Designing a minibinder against an archaeal HAD family hydrolase

The starting design is a 68-residue helical minibinder that lays its second and third helices against a HAD family hydrolase from a Candidatus Bathyarchaeota archaeon. Every structure and outcome described here is a computed prediction, with no measurement behind it.

Target sequence: MKIGFDLDGVLCDTDMNFLRLLERVPPFQDDLEKMMEFEVWYFNERKPLLNPENFMSEGDEYYIITGRDNRFHGEVTEMWCRKFTPNAKGVYCVGEYPKPVEEGKAKKIVELGLDVYIDDHPVTVKKLRATLPSHVKVIQYGGRWIK

Starting design: MSLEDFRKEVREAVSKSDSKEIQDFRLFIDRVASLILNIEDEELKKRLLKWMREAVEYIVENPEKVLQ

Co-folded model of the target and the binder:
């Protein structure tokens, strides 16, 4: 099988509520460059939550498809994945800030011919299930990361 | 200022609120501060600490504007 994984909230411990709060306050509010620089550092510091290979059978392949914006976070994402998910067949940042990520995710899932896609975000999962071919299994896994 | 002094200052600034959302945000800030403390690049460390302090001060002073 070909399996796709979201990154933030699934494979790494990103807290999207925290990032969403920060982007609404000074000094990040209305300062995209500061927010993006903070996020480059923050994404580099994420701890892995699981090894994708523990969910795979012999002969399966996996890919990483994340809503991160490749312009700002492509390099840090590639570096993180080289370290913690080195056997991924591809790493794709499909986001175009501030656009919703669902269209870019759906396009890449179809392009790669994925059988399964795993994402933690309930709205994203619902929209992907509604738009993807019926043979693609979209699984909601993971969640908000607060300890 | 030492990094431990910064962490103390952040905790003191937010400790006056009983809001659960502010207390959860304090927990996030404490984790982020501990990561920033380990940065070797002193210029980056100072910049990130300054930004996080500004954010915390704003949230403490304006909780109703942020936590809706």
């Amino acid at each position: 099988m070909k399996i796709g994984f979201d990154l933030d909230g699934v494979l790494c411990d990103t807290d999207m509520n925290f990032l969403r709060l920060l982007e609404r306050v000074p000094p990040f509010q209305d300062d995209l460059e500061k927010m993006m620089e903070f996020e480059v550092w923050y994404f580099n510091e994420r701890k892995p939550l699981l090894n994708p290979e523990n969910f795979m059978s012999e002969g399966d392949e996996y890919y990483i498809i994340t809503g991160r914006d490749n312009r700002f976070h492509g390099e840090v994402t590639e570096m993180w994945c080289r370290k913690f998910t080195p056997n991924a067949k591809g790493v794709y940042c499909v986001g175009e800030y501030p656009k919703p990520v669902e269209e870019g995710k759906a396009k890449k899932i179809v392009e790669l011919g994925l059988d399964v896609y795993i994402d933690d975000h309930p709205v994203t999962v619902k929209k992907l299930r509604a738009t993807l071919p019926s043979h693609v299994k979209v699984i909601q896994y993971g969640g908000r990361w607060i300890k | 200022m030492s990094l431990e002094d910064f962490r103390k200052e952040v905790r003191e600034a937010v400790s006056k609120s009983d809001s659960k959302e502010i207390q959860d945000f304090r927990l996030f800030i404490d984790r982020v501060a501990s990561l920033i403390l380990n940065i070797e690049d002193e210029e980056l460390k100072k910049r990130l600490l300054k930004w996080m302090r500004e954010a915390v001060e704003y949230i403490v002073e304006n909780p109703e504007k942020v936590l809706q």

The binder's second helix covers the target's Phe18 and Trp41. Its third helix runs past the target's Phe38 and along the loop from Val25 to Phe28. The interface is mostly hydrophobic, with a salt bridge between binder Arg47 and target Glu37. Each design below alters the running best, initially the starting design, and is compared with it.

1. What happens when Met52Tyr, Ala55Val and Tyr58Phe are made together in the third helix? Predicted binding is weaker. Tyr52 keeps methionine's contacts with the target's Phe18 and Phe38 but loses Leu22. Val55 presses on the target's Leu22, Val25 and Phe28, which alanine only grazes, while Phe58 keeps tyrosine's partners. Binder Ile29, Val32 and Ile59 lose contacts, suggesting that added bulk holds the surfaces apart.

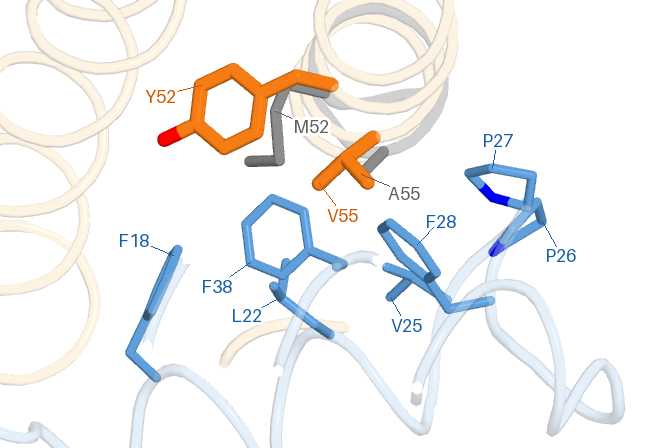
Ala55Val and Met52Tyr near target Phe18, Leu22, Phe28 and Phe38, with old side chains gray, new ones orange and target residues blue. Each close-up shows one of several predicted models, with close polar atoms joined by dashes; the description keeps to bonds found in a majority of the models.

2. How does the same helix respond to Leu44Phe, Arg47His and Ala55Gly? This design is expected to be a much weaker binder, and it cannot be placed reliably on the target. Histidine is shorter than arginine and usually uncharged, so the salt bridge to target Glu37 probably goes. Glycine tends to loosen helices, and Phe44 enlarges a residue that only skims target Trp41. Any of these could contribute.

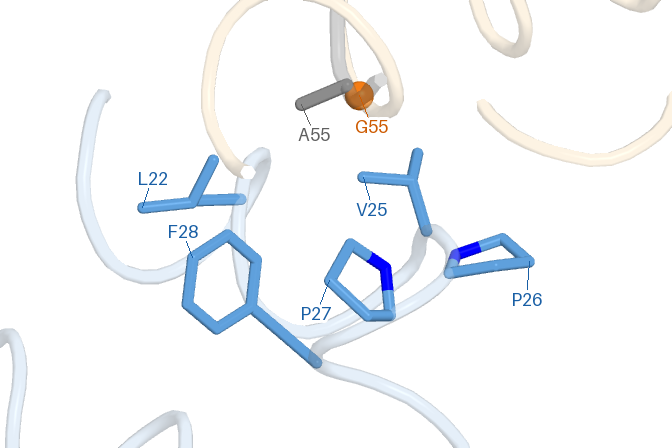
Ala55Gly beside target Leu22 and the Val25 to Phe28 loop.

3. What about Leu35Tyr, Arg47His and Tyr58Asp? The design is far inferior by the score, and its position on the target is uncertain. The changes enlarge a residue resting on target Trp41, remove the arginine again, and put a charge where a ring covers target Val25 and Pro26. That last exchange looks chemically costly, but it is not tested alone.

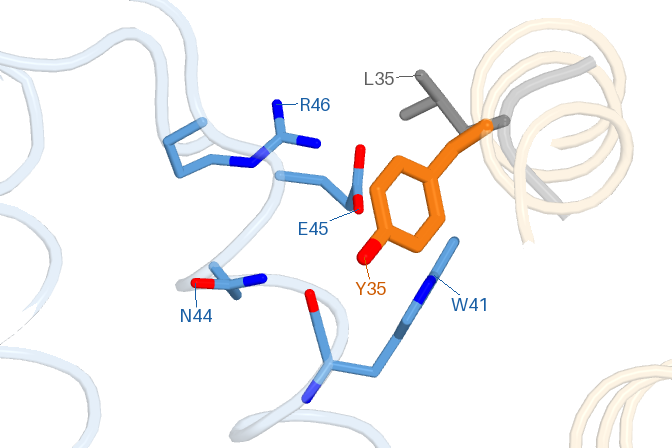
Leu35Tyr near target Trp41, Glu45 and Arg46, with the variant laid onto the earlier design's pose.

4. Where do Phe28Glu in the second helix and Trp51Ile in the third lead? They give weaker predicted binding. Binder Glu28 gains a hydrogen bond to target Tyr42 and a salt bridge to Arg144, but sits near the equally negative Asp15. Ile51 still reaches the target's Phe28 and Lys34 but loses Pro27 and Glu37. Like charges also meet elsewhere, so repulsion and lost coverage may outweigh the new bonds.

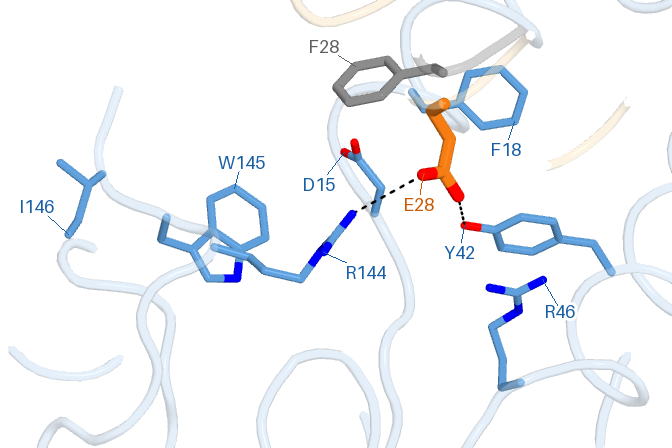
Phe28Glu among target Asp15, Phe18, Tyr42 and Arg144.

5. What follows from Asp18Gly, Phe25Leu and Phe28Arg? Predicted binding is stronger, and this design becomes the running best. Binder Arg28 stays against target Phe18 and forms a salt bridge with Asp15. Arginine plausibly suits this spot because its stem can lie on the ring while its tip meets the acid. Leu25 keeps the contacts with target Phe18 and Leu21, and binder Gly18 lies in a loop with no lasting target contact. The three changes share the credit.

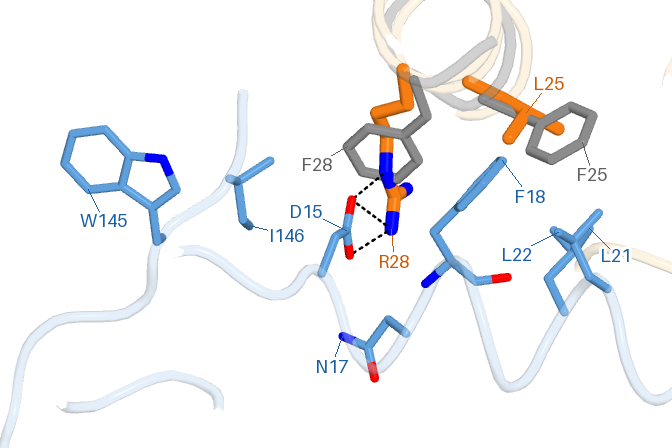
Phe28Arg and Phe25Leu beside target Asp15, Phe18 and Leu21.

6. Do Leu3Val and Glu54Ile make a difference? Predicted binding is about the same, so neither is adopted here. Position 3, in the first helix, is off the interface. Ile54 adds target Pro26 to glutamate's existing contact with Pro27, but this extra hydrophobic touch brings no evident benefit.

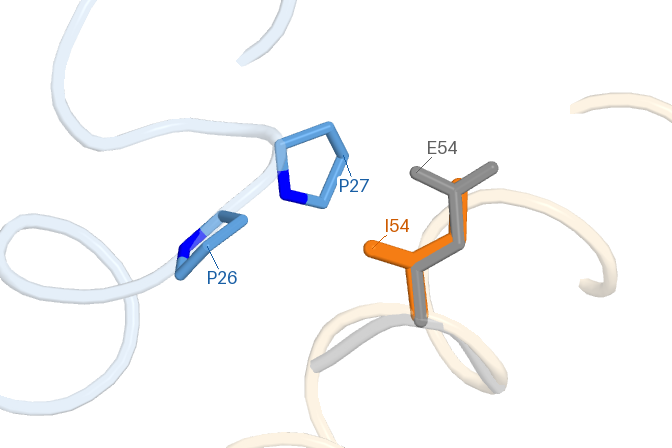
Glu54Ile next to target Pro26 and Pro27.

7. What comes of Trp51Glu with Ala55Tyr? A much weaker binder is expected. The binder shifts, so that Glu51 pairs with target Arg46 and Tyr55 lies against Glu45 and Arg46, away from the loop their predecessors face. The salt bridge from binder Arg47 to target Glu37 disappears. Perhaps tyrosine cannot fit in alanine's space, and the new contacts do not make up for the old arrangement.

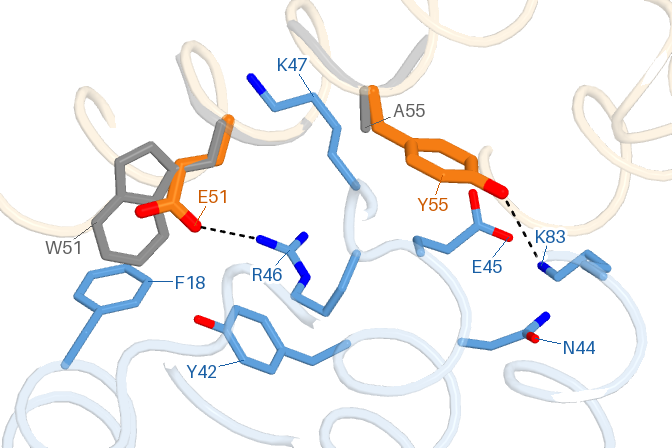
Trp51Glu and Ala55Tyr near target Glu45 and Arg46, with the old binder laid onto the new pose.

8. And if Leu3Val is paired with Leu37Glu in the second helix? This design is superior by the score, and both changes are carried forward. Neither position makes steady contact with the target, yet binder Leu35 gains target Glu45, and binder Ile59 and Val66 gain target Val25. The effect seems indirect. Since Leu3Val brings no gain in design 6, Leu37Glu is the likelier contributor, though that remains an inference.

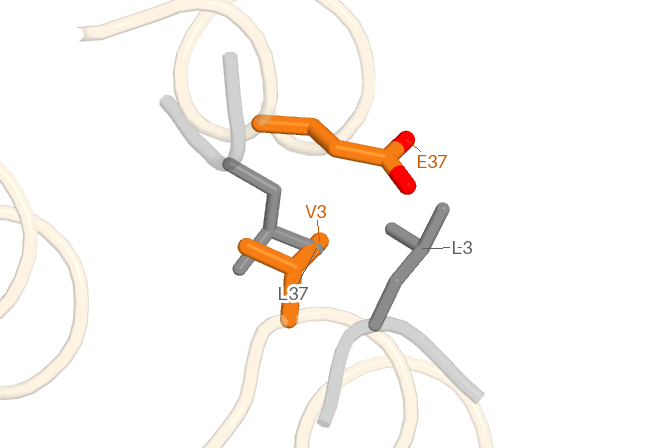
Leu3Val and Leu37Glu, with no target residue close enough to be drawn.

9. How do Leu25Gly, Leu44Asn and Tyr58Phe fare? Predicted binding is far weaker. Gly25 has no side chain to cover target Phe18, and Asn44 gives up leucine's faint contacts with target Glu37 and Trp41. Phe58 still meets target Val25 and Pro26. Lost hydrophobic coverage and a less stable helix are plausible causes.

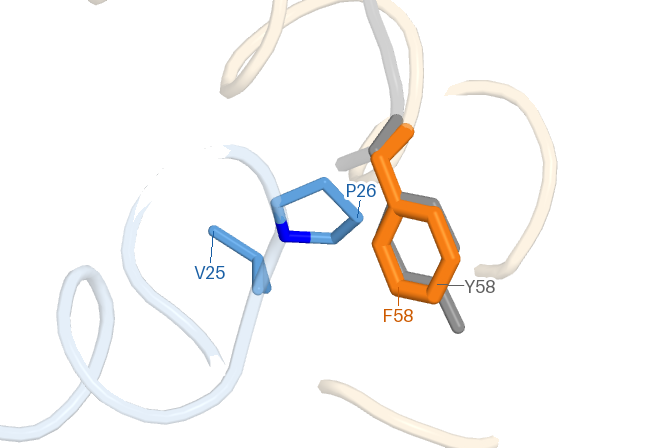
Tyr58Phe against target Val25 and Pro26.

10. What is the effect of Trp51Met with Met52Tyr? The design is roughly level by the score, and the running best stays. Met51 holds the target's Phe28 and Lys34 but lets go of Pro27 and Glu37. Tyr52 keeps the target's Phe18, Leu22 and Phe38, and binder Ala55 settles against target Phe28. Tyrosine is therefore tolerated in this combination, possibly because its neighbor shrinks.

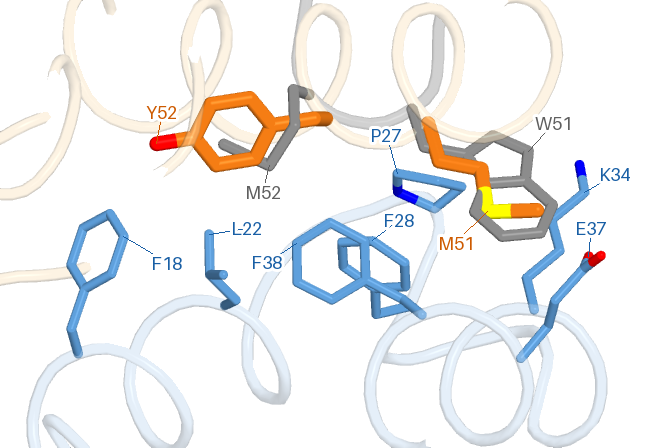
Trp51Met and Met52Tyr among target Phe18, Leu22, Phe28, Lys34 and Phe38.

11. What about Trp51Lys with Ala55Met? This is expected to be a far weaker binder, and no dependable placement emerges. Lysine brings a positive charge to a site bordered by target Lys34, while methionine needs much more room than alanine beside the target's loop. These are suspicions, since there are no reliable contacts to inspect.

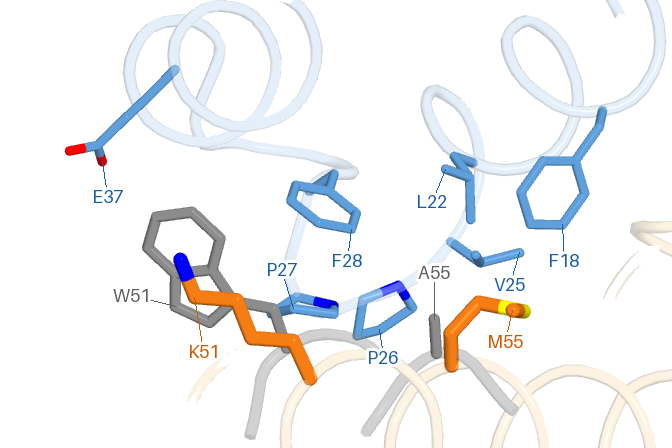
Trp51Lys and Ala55Met near target Leu22, Pro27, Phe28 and Glu37.

12. What happens with Arg28Leu and Leu35Phe, both in the second helix? Predicted binding becomes much weaker. Leu28 still touches target Phe18 but forfeits arginine's salt bridge to Asp15 and hydrogen bond to the Lys147 backbone. Phe35 stays on target Trp41 and trades Glu45 for Arg46. The missing polar bonds are the most visible explanation, although both changes may matter.

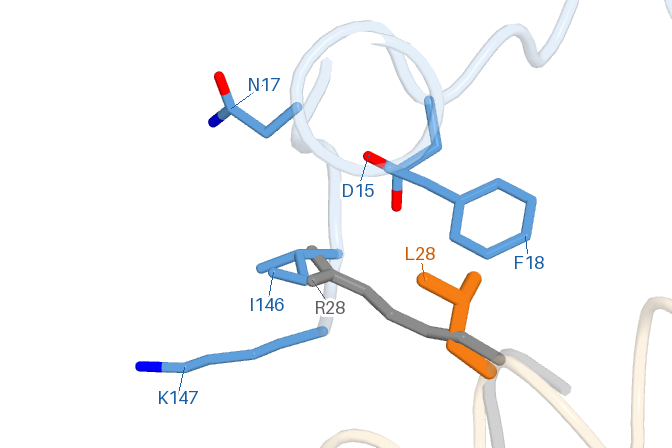
Arg28Leu near target Asp15, Phe18 and Lys147.

13. How does Arg28Leu do alongside Leu25Phe and Trp51Phe? By the score, the design is greatly inferior. Leu28 meets target Phe18 and Ile146 but again lacks the polar bonds. Binder Phe25 touches target Leu21 instead of Phe18, and Phe51 keeps tryptophan's partners except Glu37. Both designs with Leu28 fall far behind, which suggests that hydrophobic contact alone serves this position poorly.

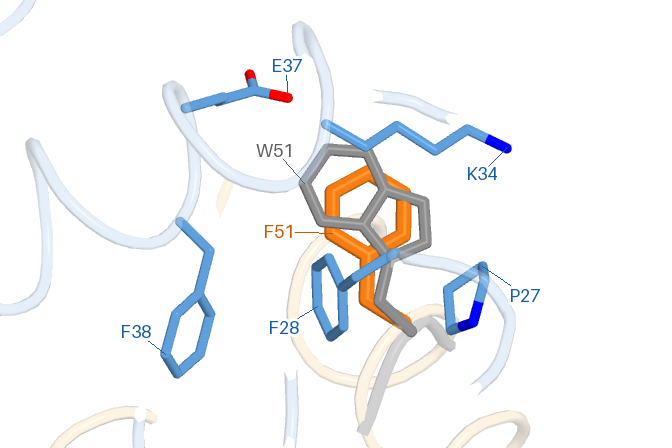
Trp51Phe beside target Pro27, Phe28, Lys34 and Glu37.

14. Where do Leu25Arg, Ile36Val and Leu48Ile take the design? They make predicted binding far weaker. Arg25 leaves target Phe18 for Leu21 and comes near the positive Arg24. Val36 and Ile48 both keep target Trp41, and Ile48 adds Phe38. Since those two changes are conservative, the charge on a hydrophobic patch is the leading suspect.

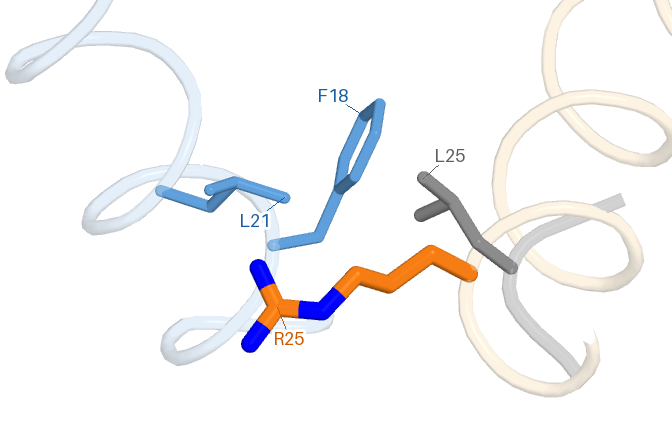
Leu25Arg near target Phe18 and Leu21.

15. What results from Leu25Phe, Arg28Ser and Trp51Asp? The design is expected to be a weaker binder. Binder Phe25 touches target Phe18 and Leu21, and Ser28 replaces the salt bridge to Asp15 with a hydrogen bond. Asp51 loses target Glu37 but forms a salt bridge with Lys34. These polar bonds may explain why the setback is smaller than in design 13, without fully replacing the larger side chains.

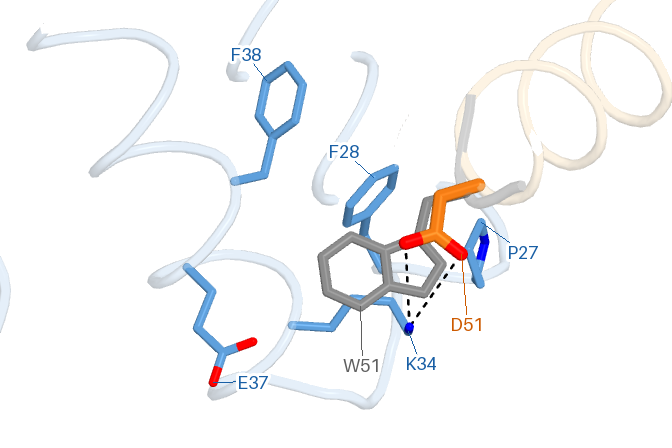
Trp51Asp among target Pro27, Phe28, Lys34 and Glu37.

16. What about Ser19Asn, in a loop, with Asp30Phe in the second helix? Predicted binding is stronger, making this the new running best. Neither position touches the target steadily before or after, so contacts do not explain the gain. An effect on the binder's own fold is possible.

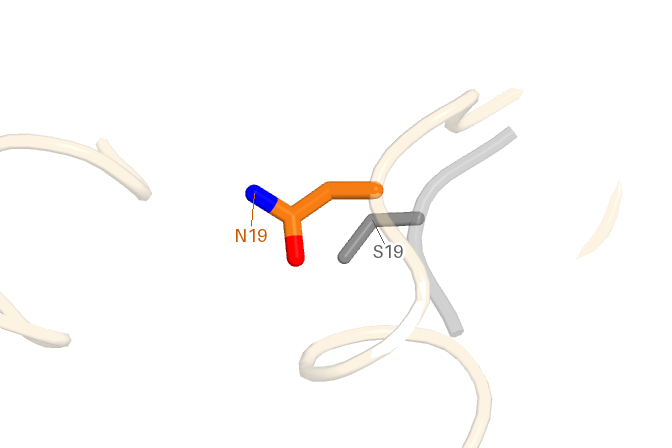
Ser19Asn, with no target residue near enough to be drawn.

17. How do Ala55Asp and Ile59Glu perform in the third helix? The design is far inferior by the score and has no trustworthy position on the target. Ala55 faces the target's nonpolar loop, and Ile59 covers target Leu21 and Val25. Burying two acids there would probably strip them of water without offering a compensating charge.

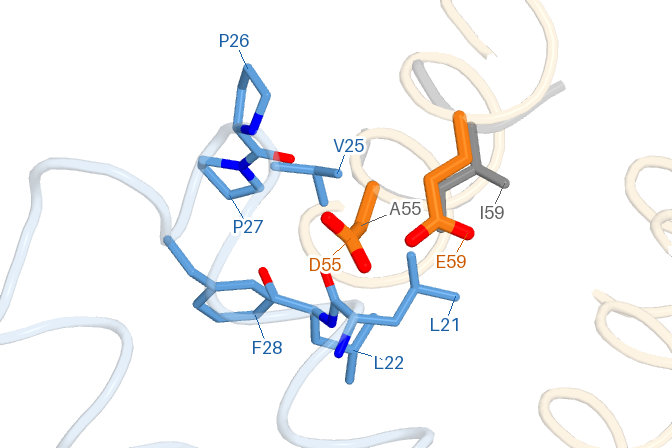
Ala55Asp and Ile59Glu near target Leu21, Leu22 and Val25, with the variant laid onto the earlier design's pose.

The overall best is design 16, which carries Leu3Val, Asp18Gly, Ser19Asn, Phe25Leu, Phe28Arg, Asp30Phe and Leu37Glu. Its interface is modelled with confidence, and its predicted binding is far stronger than the starting design's.

Final design: MSVEDFRKEVREAVSKSGNKEIQDLRLRIFRVASLIENIEDEELKKRLLKWMREAVEYIVENPEKVLQ

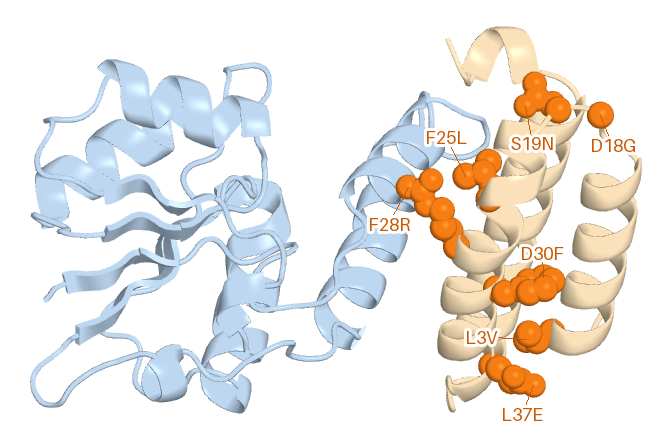
The whole final complex, with the target pale blue, the binder pale orange and side chains that differ from the start shown as orange spheres.

For this target, the predictions favor a broad hydrophobic face with well-matched charges at its edges. Binder Leu25, Ile29, Val32 and Met52 cover target Phe18, while Val32, Leu35, Ile36, Ile39 and Leu48 surround target Trp41. Binder Tyr58, Ile59 and Val66 cover the stretch from target Leu21 to Pro26. At the edges, arginines at binder positions 28 and 47 pair with target Asp15 and Glu37.

Along the target's loop, the predictions favor alanine at binder position 55, where every design with a replacement falls behind. Tryptophan suits position 51, although methionine holds level when paired with Tyr52. They disfavor charges on the nonpolar patches at binder positions 25, 55, 58 and 59, glycine in the contacting helices, and giving up either arginine. Positions off the interface are also worth exploring, since they can improve predicted binding. Because the changes come in groups, each of these preferences is an inference from combinations.